Nanobody mutations against a Spirulina response regulator

A phenylalanine on a helix, with aliphatic side chains to one side and an arginine-bearing loop to the other, marked the modelled binding site on this target, a response regulator from Spirulina. All structures and binding changes here were computed predictions, not measurements.

Target sequence: MTHILVVEDSRTQRHLIARWLVKKNFQVTTVRDGLEALKQIRKQPPDIVLLDVVMPHMNGYEICRFLKSNRRTEQIRVILCSTKSTQIDRYWGLKQGADAYLCKPFKSKELLQTILRLVPPPTAT

Starting nanobody: QVQLVESGGGLVQAGGSLRLSCAASRRGILFQEMAWFRQAPGKEREFVAKIEWLDGDTTYGDSVKGRFTISRDNAEYLVYLQMDSLKPEDTAVYYCAAALKSSDGVGPELYDYWGQGTQVTVSS

Numbering ran sequentially along each chain, without an antibody scheme. In the starting model, the nanobody's Leu30, Gln32 and Trp53 gathered around that phenylalanine, target Phe66, while its Asp55 and Asp104 paired with target Arg72 and Arg71, respectively. Each mutation was made in the best nanobody so far, called the reference, and judged against it.

1. The predicted effect of p.Leu30Tyr in CDR1 was much weaker binding. Leu30 had nestled among target Leu38, Met58, Glu62, Ile63 and Phe66, with its backbone hydrogen-bonded to Glu62 and Arg65. The mutant could not be placed reliably on the target. A longer, rigid ring with a polar tip plausibly suited this largely hydrophobic patch poorly, and leucine stayed.

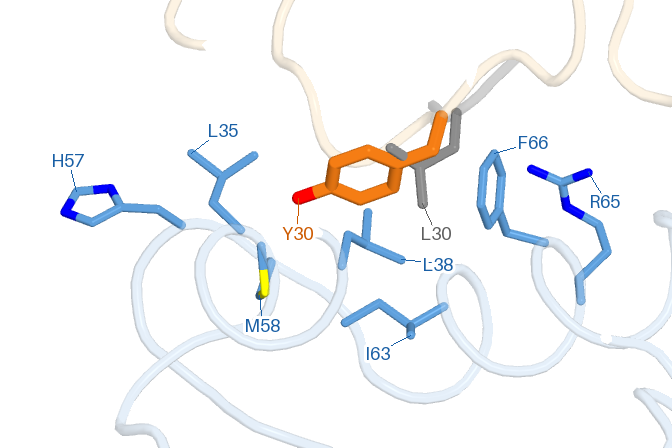
The p.Leu30Tyr site, with the old side chain in gray, the new one in orange and target residues, including Leu38, Met58 and Phe66, in blue. These views use one predicted model apiece and draw its polar contacts as dashes; the text follows the consensus of the predictions, so the two can differ.

2. Mutant p.Leu100Gly, in CDR3, showed a large loss in predicted affinity. Leu100 had hydrogen-bonded to target Ser69 through its backbone, and with glycine no convincing binding arrangement emerged. Glycine can make the same backbone bonds, so the cost may have come from a more flexible loop or the missing side-chain bulk. The mutation was dropped.

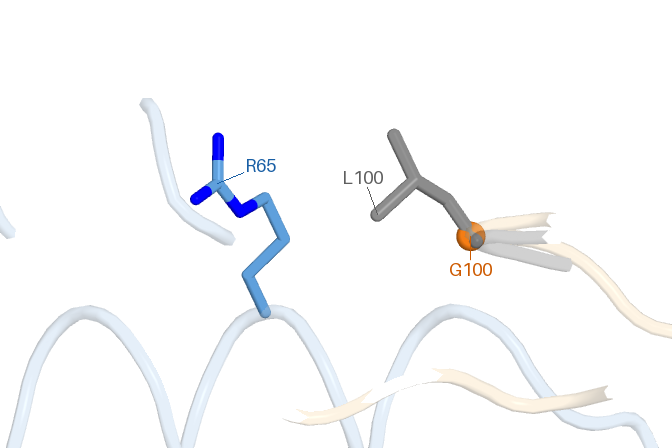
Mutation p.Leu100Gly beside target Arg65.

3. With p.Gly28Asp in CDR1, the nanobody was predicted to engage the target better, and this mutant became the reference. Both glycine and aspartate only grazed target His57, Met58 and Glu62. Elsewhere, binder Ser102 came to rest against target Asn70, while framework Tyr77 lost contact with target Met58. These contacts did not clearly explain the gain.

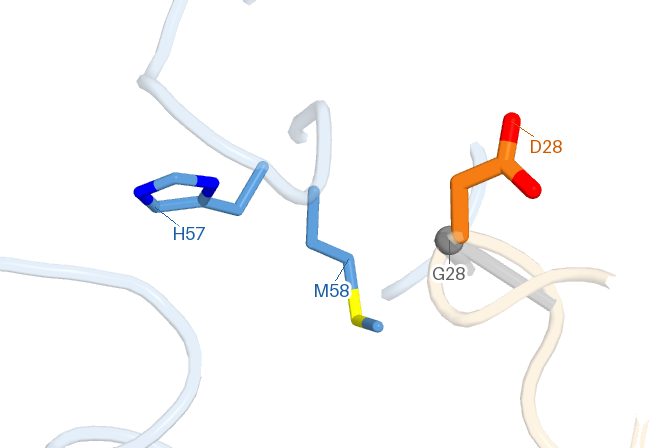
Mutation p.Gly28Asp with target His57 and Met58.

4. The CDR1 change p.Gln32Thr was computed to be strongly destabilizing for binding and was discarded. Gln32 had lain against target Phe66, Ser69 and Asn70, hydrogen-bonding to the Phe66 backbone and to Ser69 and Asn70. The mutant gave no trustworthy complex. Threonine, short and branched, probably could not stand in for an amide that both donates and accepts hydrogen bonds.

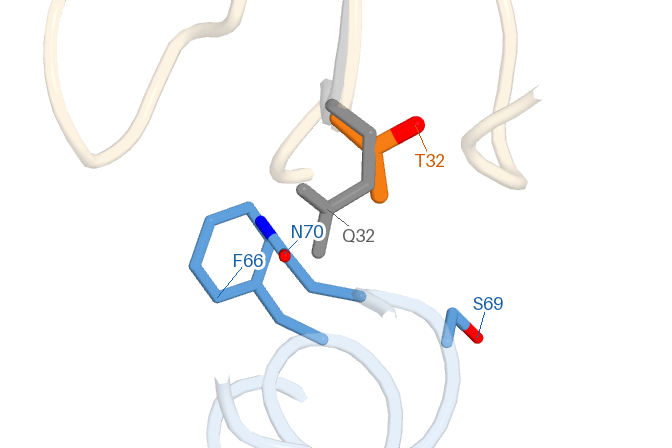
Mutation p.Gln32Thr near target Phe66, Ser69 and Asn70.

5. Under p.Leu54Phe in CDR2, predicted affinity went up, and the mutation joined Asp28 in the reference. Leucine had by then been touching target Arg42, Arg72 and Thr73. Phenylalanine kept those contacts and added a hydrogen bond from its backbone to Arg42. Aromatic rings lie well against arginine side chains, which may have seated this loop better.

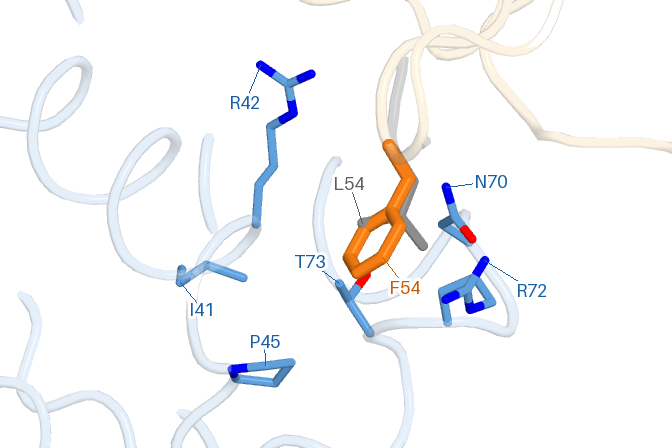
Mutation p.Leu54Phe among target Ile41, Arg42, Arg72 and Thr73.

6. The p.Asp104Phe mutant's modelled affinity decreased sharply, so aspartate remained at this CDR3 position. Its salt bridge with target Arg71 gave way to simple packing, and binder Leu30 lost its packing against target Glu62 and Ile63. New salt bridges, from binder Asp57 to target Arg72 and binder Glu76 to target Arg42, did not compensate. Target Arg71 seemed to prefer a charged partner to a ring.

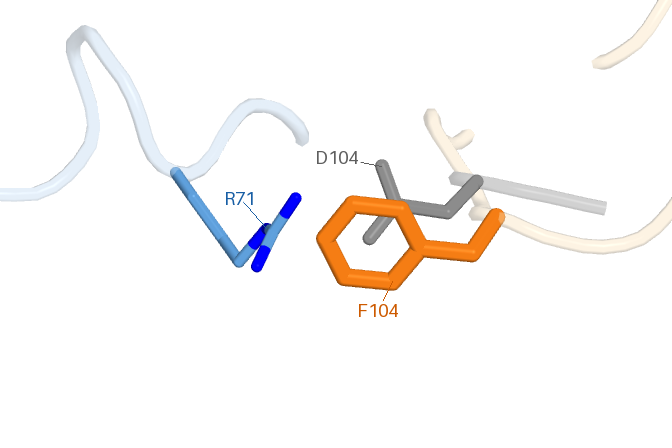
Mutation p.Asp104Phe next to target Arg71.

7. Mutation p.Leu100Thr was predicted to weaken binding, which left the reference unchanged. In that reference, Leu100 leaned on target Arg65 and made backbone hydrogen bonds to Arg65 and Ser69. Threonine preserved the bonds but lost the packing, and binder Gln32 no longer packed against target Ser69. Leucine's longer hydrocarbon side chain may have been better able to reach the arginine.

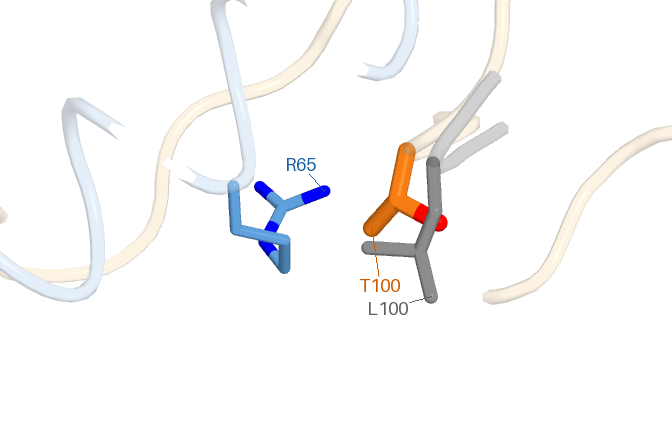
Mutation p.Leu100Thr alongside target Arg65.

8. Mutant p.Leu100Ser came out with a loss in predicted affinity and was set aside. Serine kept the backbone hydrogen bond to target Ser69 but lost both the bond to Arg65 and the packing against it. Together with glycine and threonine, it suggested that side-chain bulk mattered here, even though the hydrogen bonds came from the main chain.

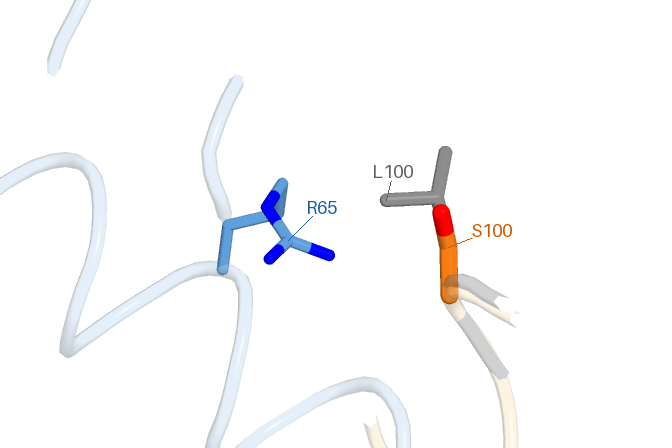
Mutation p.Leu100Ser with target Arg65.

9. With p.Ser102His in CDR3, the modelled target was engaged about as well as by the reference, so serine stayed. Histidine retained the backbone-to-backbone hydrogen bond with target Ser69 and the contact with Asn70, and added a hydrogen bond to Arg71. An extra polar bond can be worth little when its partners must give up water to form it, which may have applied here.

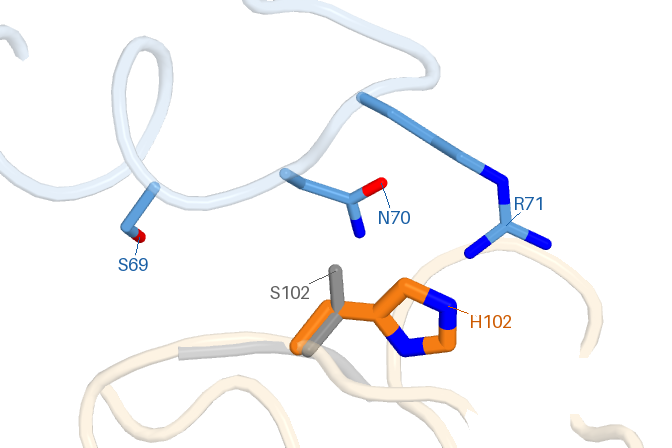
Mutation p.Ser102His near target Ser69, Asn70 and Arg71.

10. For p.Gln32Trp, the prediction was a severe destabilization of binding, and the mutation was rejected. Glutamine's network with target Phe66, Ser69 and Asn70 gave way to a model with no dependable placement of the nanobody. The indole was probably too bulky for this polar spot and, like threonine, offered no amide.

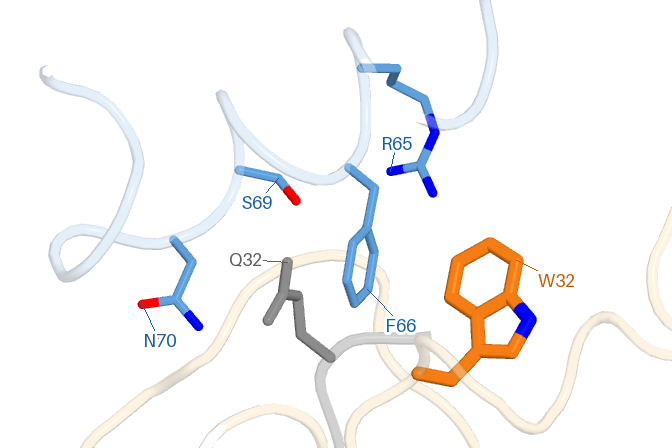
Mutant p.Gln32Trp laid onto the earlier design's pose, with target Arg65, Phe66, Ser69 and Asn70.

11. Under p.Leu30Ile, computed affinity fell steeply, and leucine was kept. Isoleucine held the backbone hydrogen bonds to target Glu62 and Arg65 and still touched Met58 and Phe66, but lost the packing against Leu38, Glu62 and Ile63. Because these isomers differ only in where they branch, the result pointed to a need for shape as well as hydrophobicity.

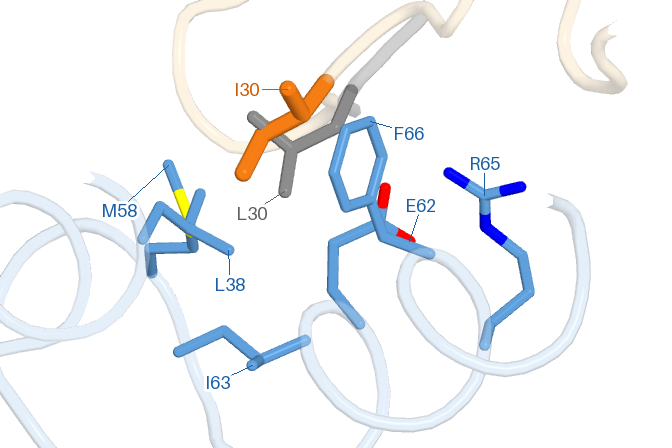
Mutation p.Leu30Ile among target Leu38, Met58, Glu62, Ile63 and Phe66.

12. The p.Phe31Leu mutant's predicted affinity was roughly maintained, and the reference stood. Either side chain at this CDR1 position only brushed target Phe66. Binder Gln32 lost its packing against target Ser69 at no evident cost. Although it lay between two sensitive positions, residue 31 appeared to contribute little directly.

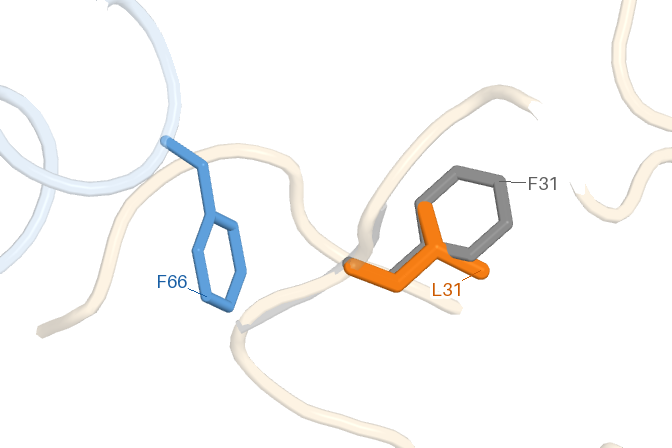
Mutation p.Phe31Leu beside target Phe66.

13. The predicted result of p.Leu30Trp was far weaker binding, so it was not carried forward. Tryptophan kept the backbone bonds to target Glu62 and Arg65, touched Leu38 and Phe66, and reached Leu35, but gave up the packing with Met58, Glu62 and Ile63. The large ring apparently could not settle where leucine had, consistent with the tyrosine result.

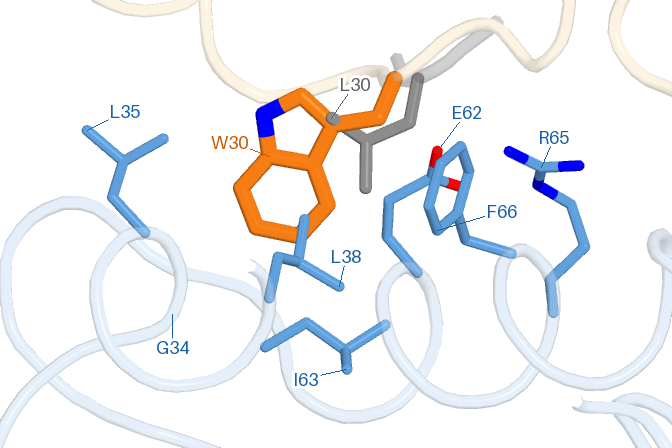
Mutation p.Leu30Trp with target Leu35, Leu38, Ile63 and Phe66.

14. Mutant p.Gln32Asn showed a gain in predicted affinity and became the reference, retaining Asp28 and Phe54. The shorter amide kept its packing and hydrogen bonds with target Phe66 and Asn70 but let go of Ser69, as did the backbone of binder Leu100. In CDR2, Glu52 gained a hydrogen bond to target Asn70, Phe54 met target Ile41, and Asp57 formed a salt bridge with target Arg72. Shortening the side chain while preserving the amide may have let CDR2 draw closer.

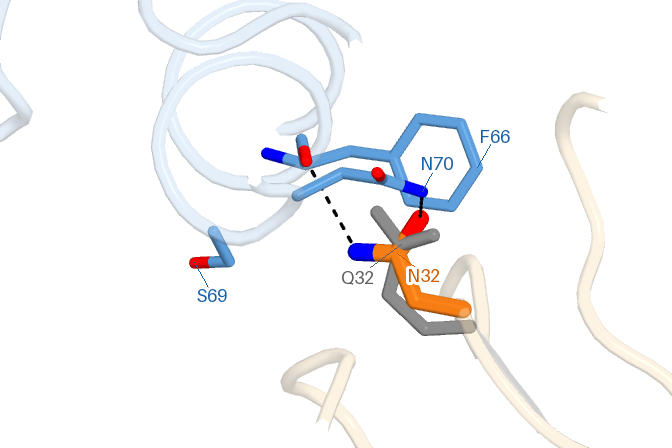
Mutation p.Gln32Asn near target Phe66, Ser69 and Asn70.

15. With p.Asp55Glu in CDR2, predicted binding was about as good as in the reference, which kept its aspartate. Either acid formed the salt bridge with target Arg72. Binder Trp53 picked up a contact with target Leu67, while binder Glu52 lost its hydrogen bond to target Asn70. The flexible arginine seemed able to accommodate either length.

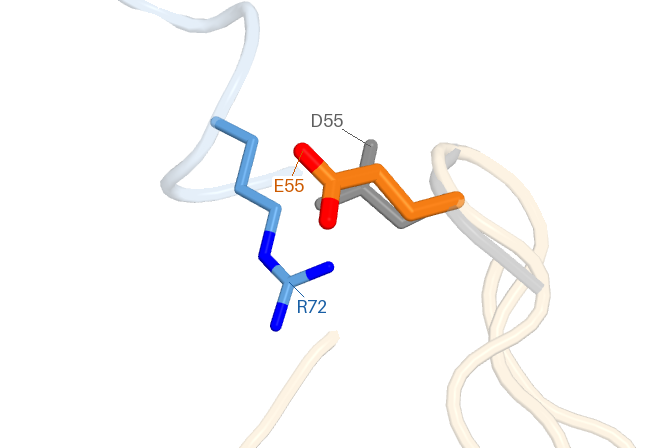
Mutation p.Asp55Glu next to target Arg72.

16. The CDR1 change p.Ile29Asn was modelled as destabilizing for binding and was dropped. Isoleucine had only skimmed target Glu62, and asparagine made no consistent contact. However, binder Leu30 lost its backbone bond to target Glu62, and binder Leu100 lost its bond and packing with target Arg65, although binder Phe54 gained contact with target Pro45. Ile29 may have supported the loops that presented these residues.

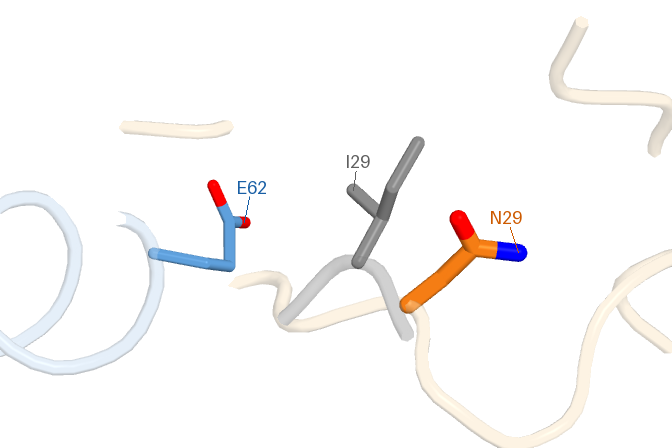
Mutation p.Ile29Asn beside target Glu62.

17. Under p.Trp53Glu in CDR2, expected affinity went down a long way, and tryptophan stayed. It had covered target Leu38, Arg42 and Phe66, with a backbone hydrogen bond to Arg42. Glutamate formed a salt bridge with Arg42 and still touched Phe66, but lost the other contacts. A charge pair was apparently a poor replacement for a broad aromatic surface beside these hydrophobic residues.

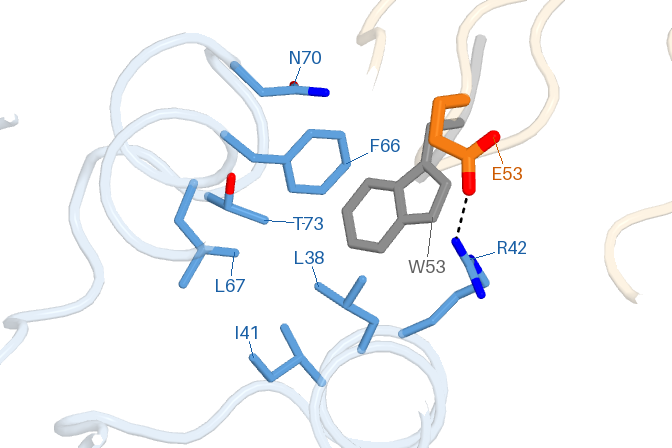
Mutation p.Trp53Glu among target Leu38, Ile41, Arg42 and Phe66.

The best design overall was mutant 14, which combined p.Gly28Asp, p.Gln32Asn and p.Leu54Phe and was predicted to bind far better than the starting nanobody, with a confidently modelled interface.

Final sequence: QVQLVESGGGLVQAGGSLRLSCAASRRDILFNEMAWFRQAPGKEREFVAKIEWFDGDTTYGDSVKGRFTISRDNAEYLVYLQMDSLKPEDTAVYYCAAALKSSDGVGPELYDYWGQGTQVTVSS

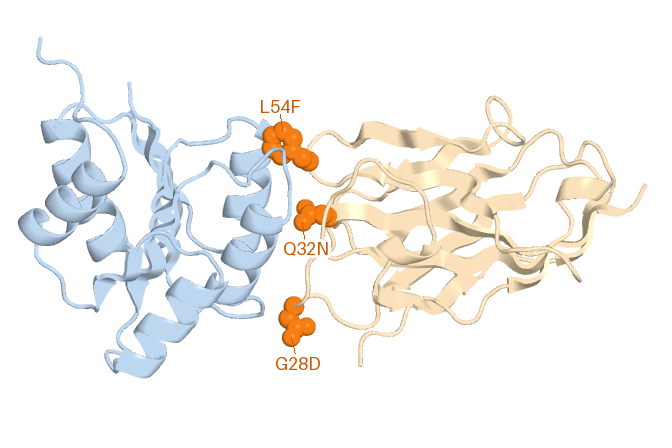
The whole final complex, with the target in pale blue, the binder in pale orange and the side chains that differed from the start as orange spheres.

The predictions favored a binder built around target Phe66, with binder positions 30, 32 and 53 carrying the core of the interface. Position 30 needed leucine's shape against target Leu38, Met58 and Ile63. Position 32 needed an amide, preferably asparagine, for the target's Phe66 backbone and Asn70. Tryptophan at 53 and phenylalanine at 54 suited the surface around target Arg42.

Around that core, the models favored acids facing the target's arginines: aspartate at binder 104 for Arg71, and either acid at binder 55 for Arg72. They also preferred leucine at 100 against target Arg65, and Asp28 and Ile29 in CDR1, though neither made much direct contact. Binder positions 31 and 102 tolerated the substitutions tried. The changes to avoid, by these predictions, were isoleucine or large aromatics at 30, loss of the amide at 32, small residues at 100, a polar replacement at 29, and trading the ring at 53 for a charge or the charge at 104 for a ring.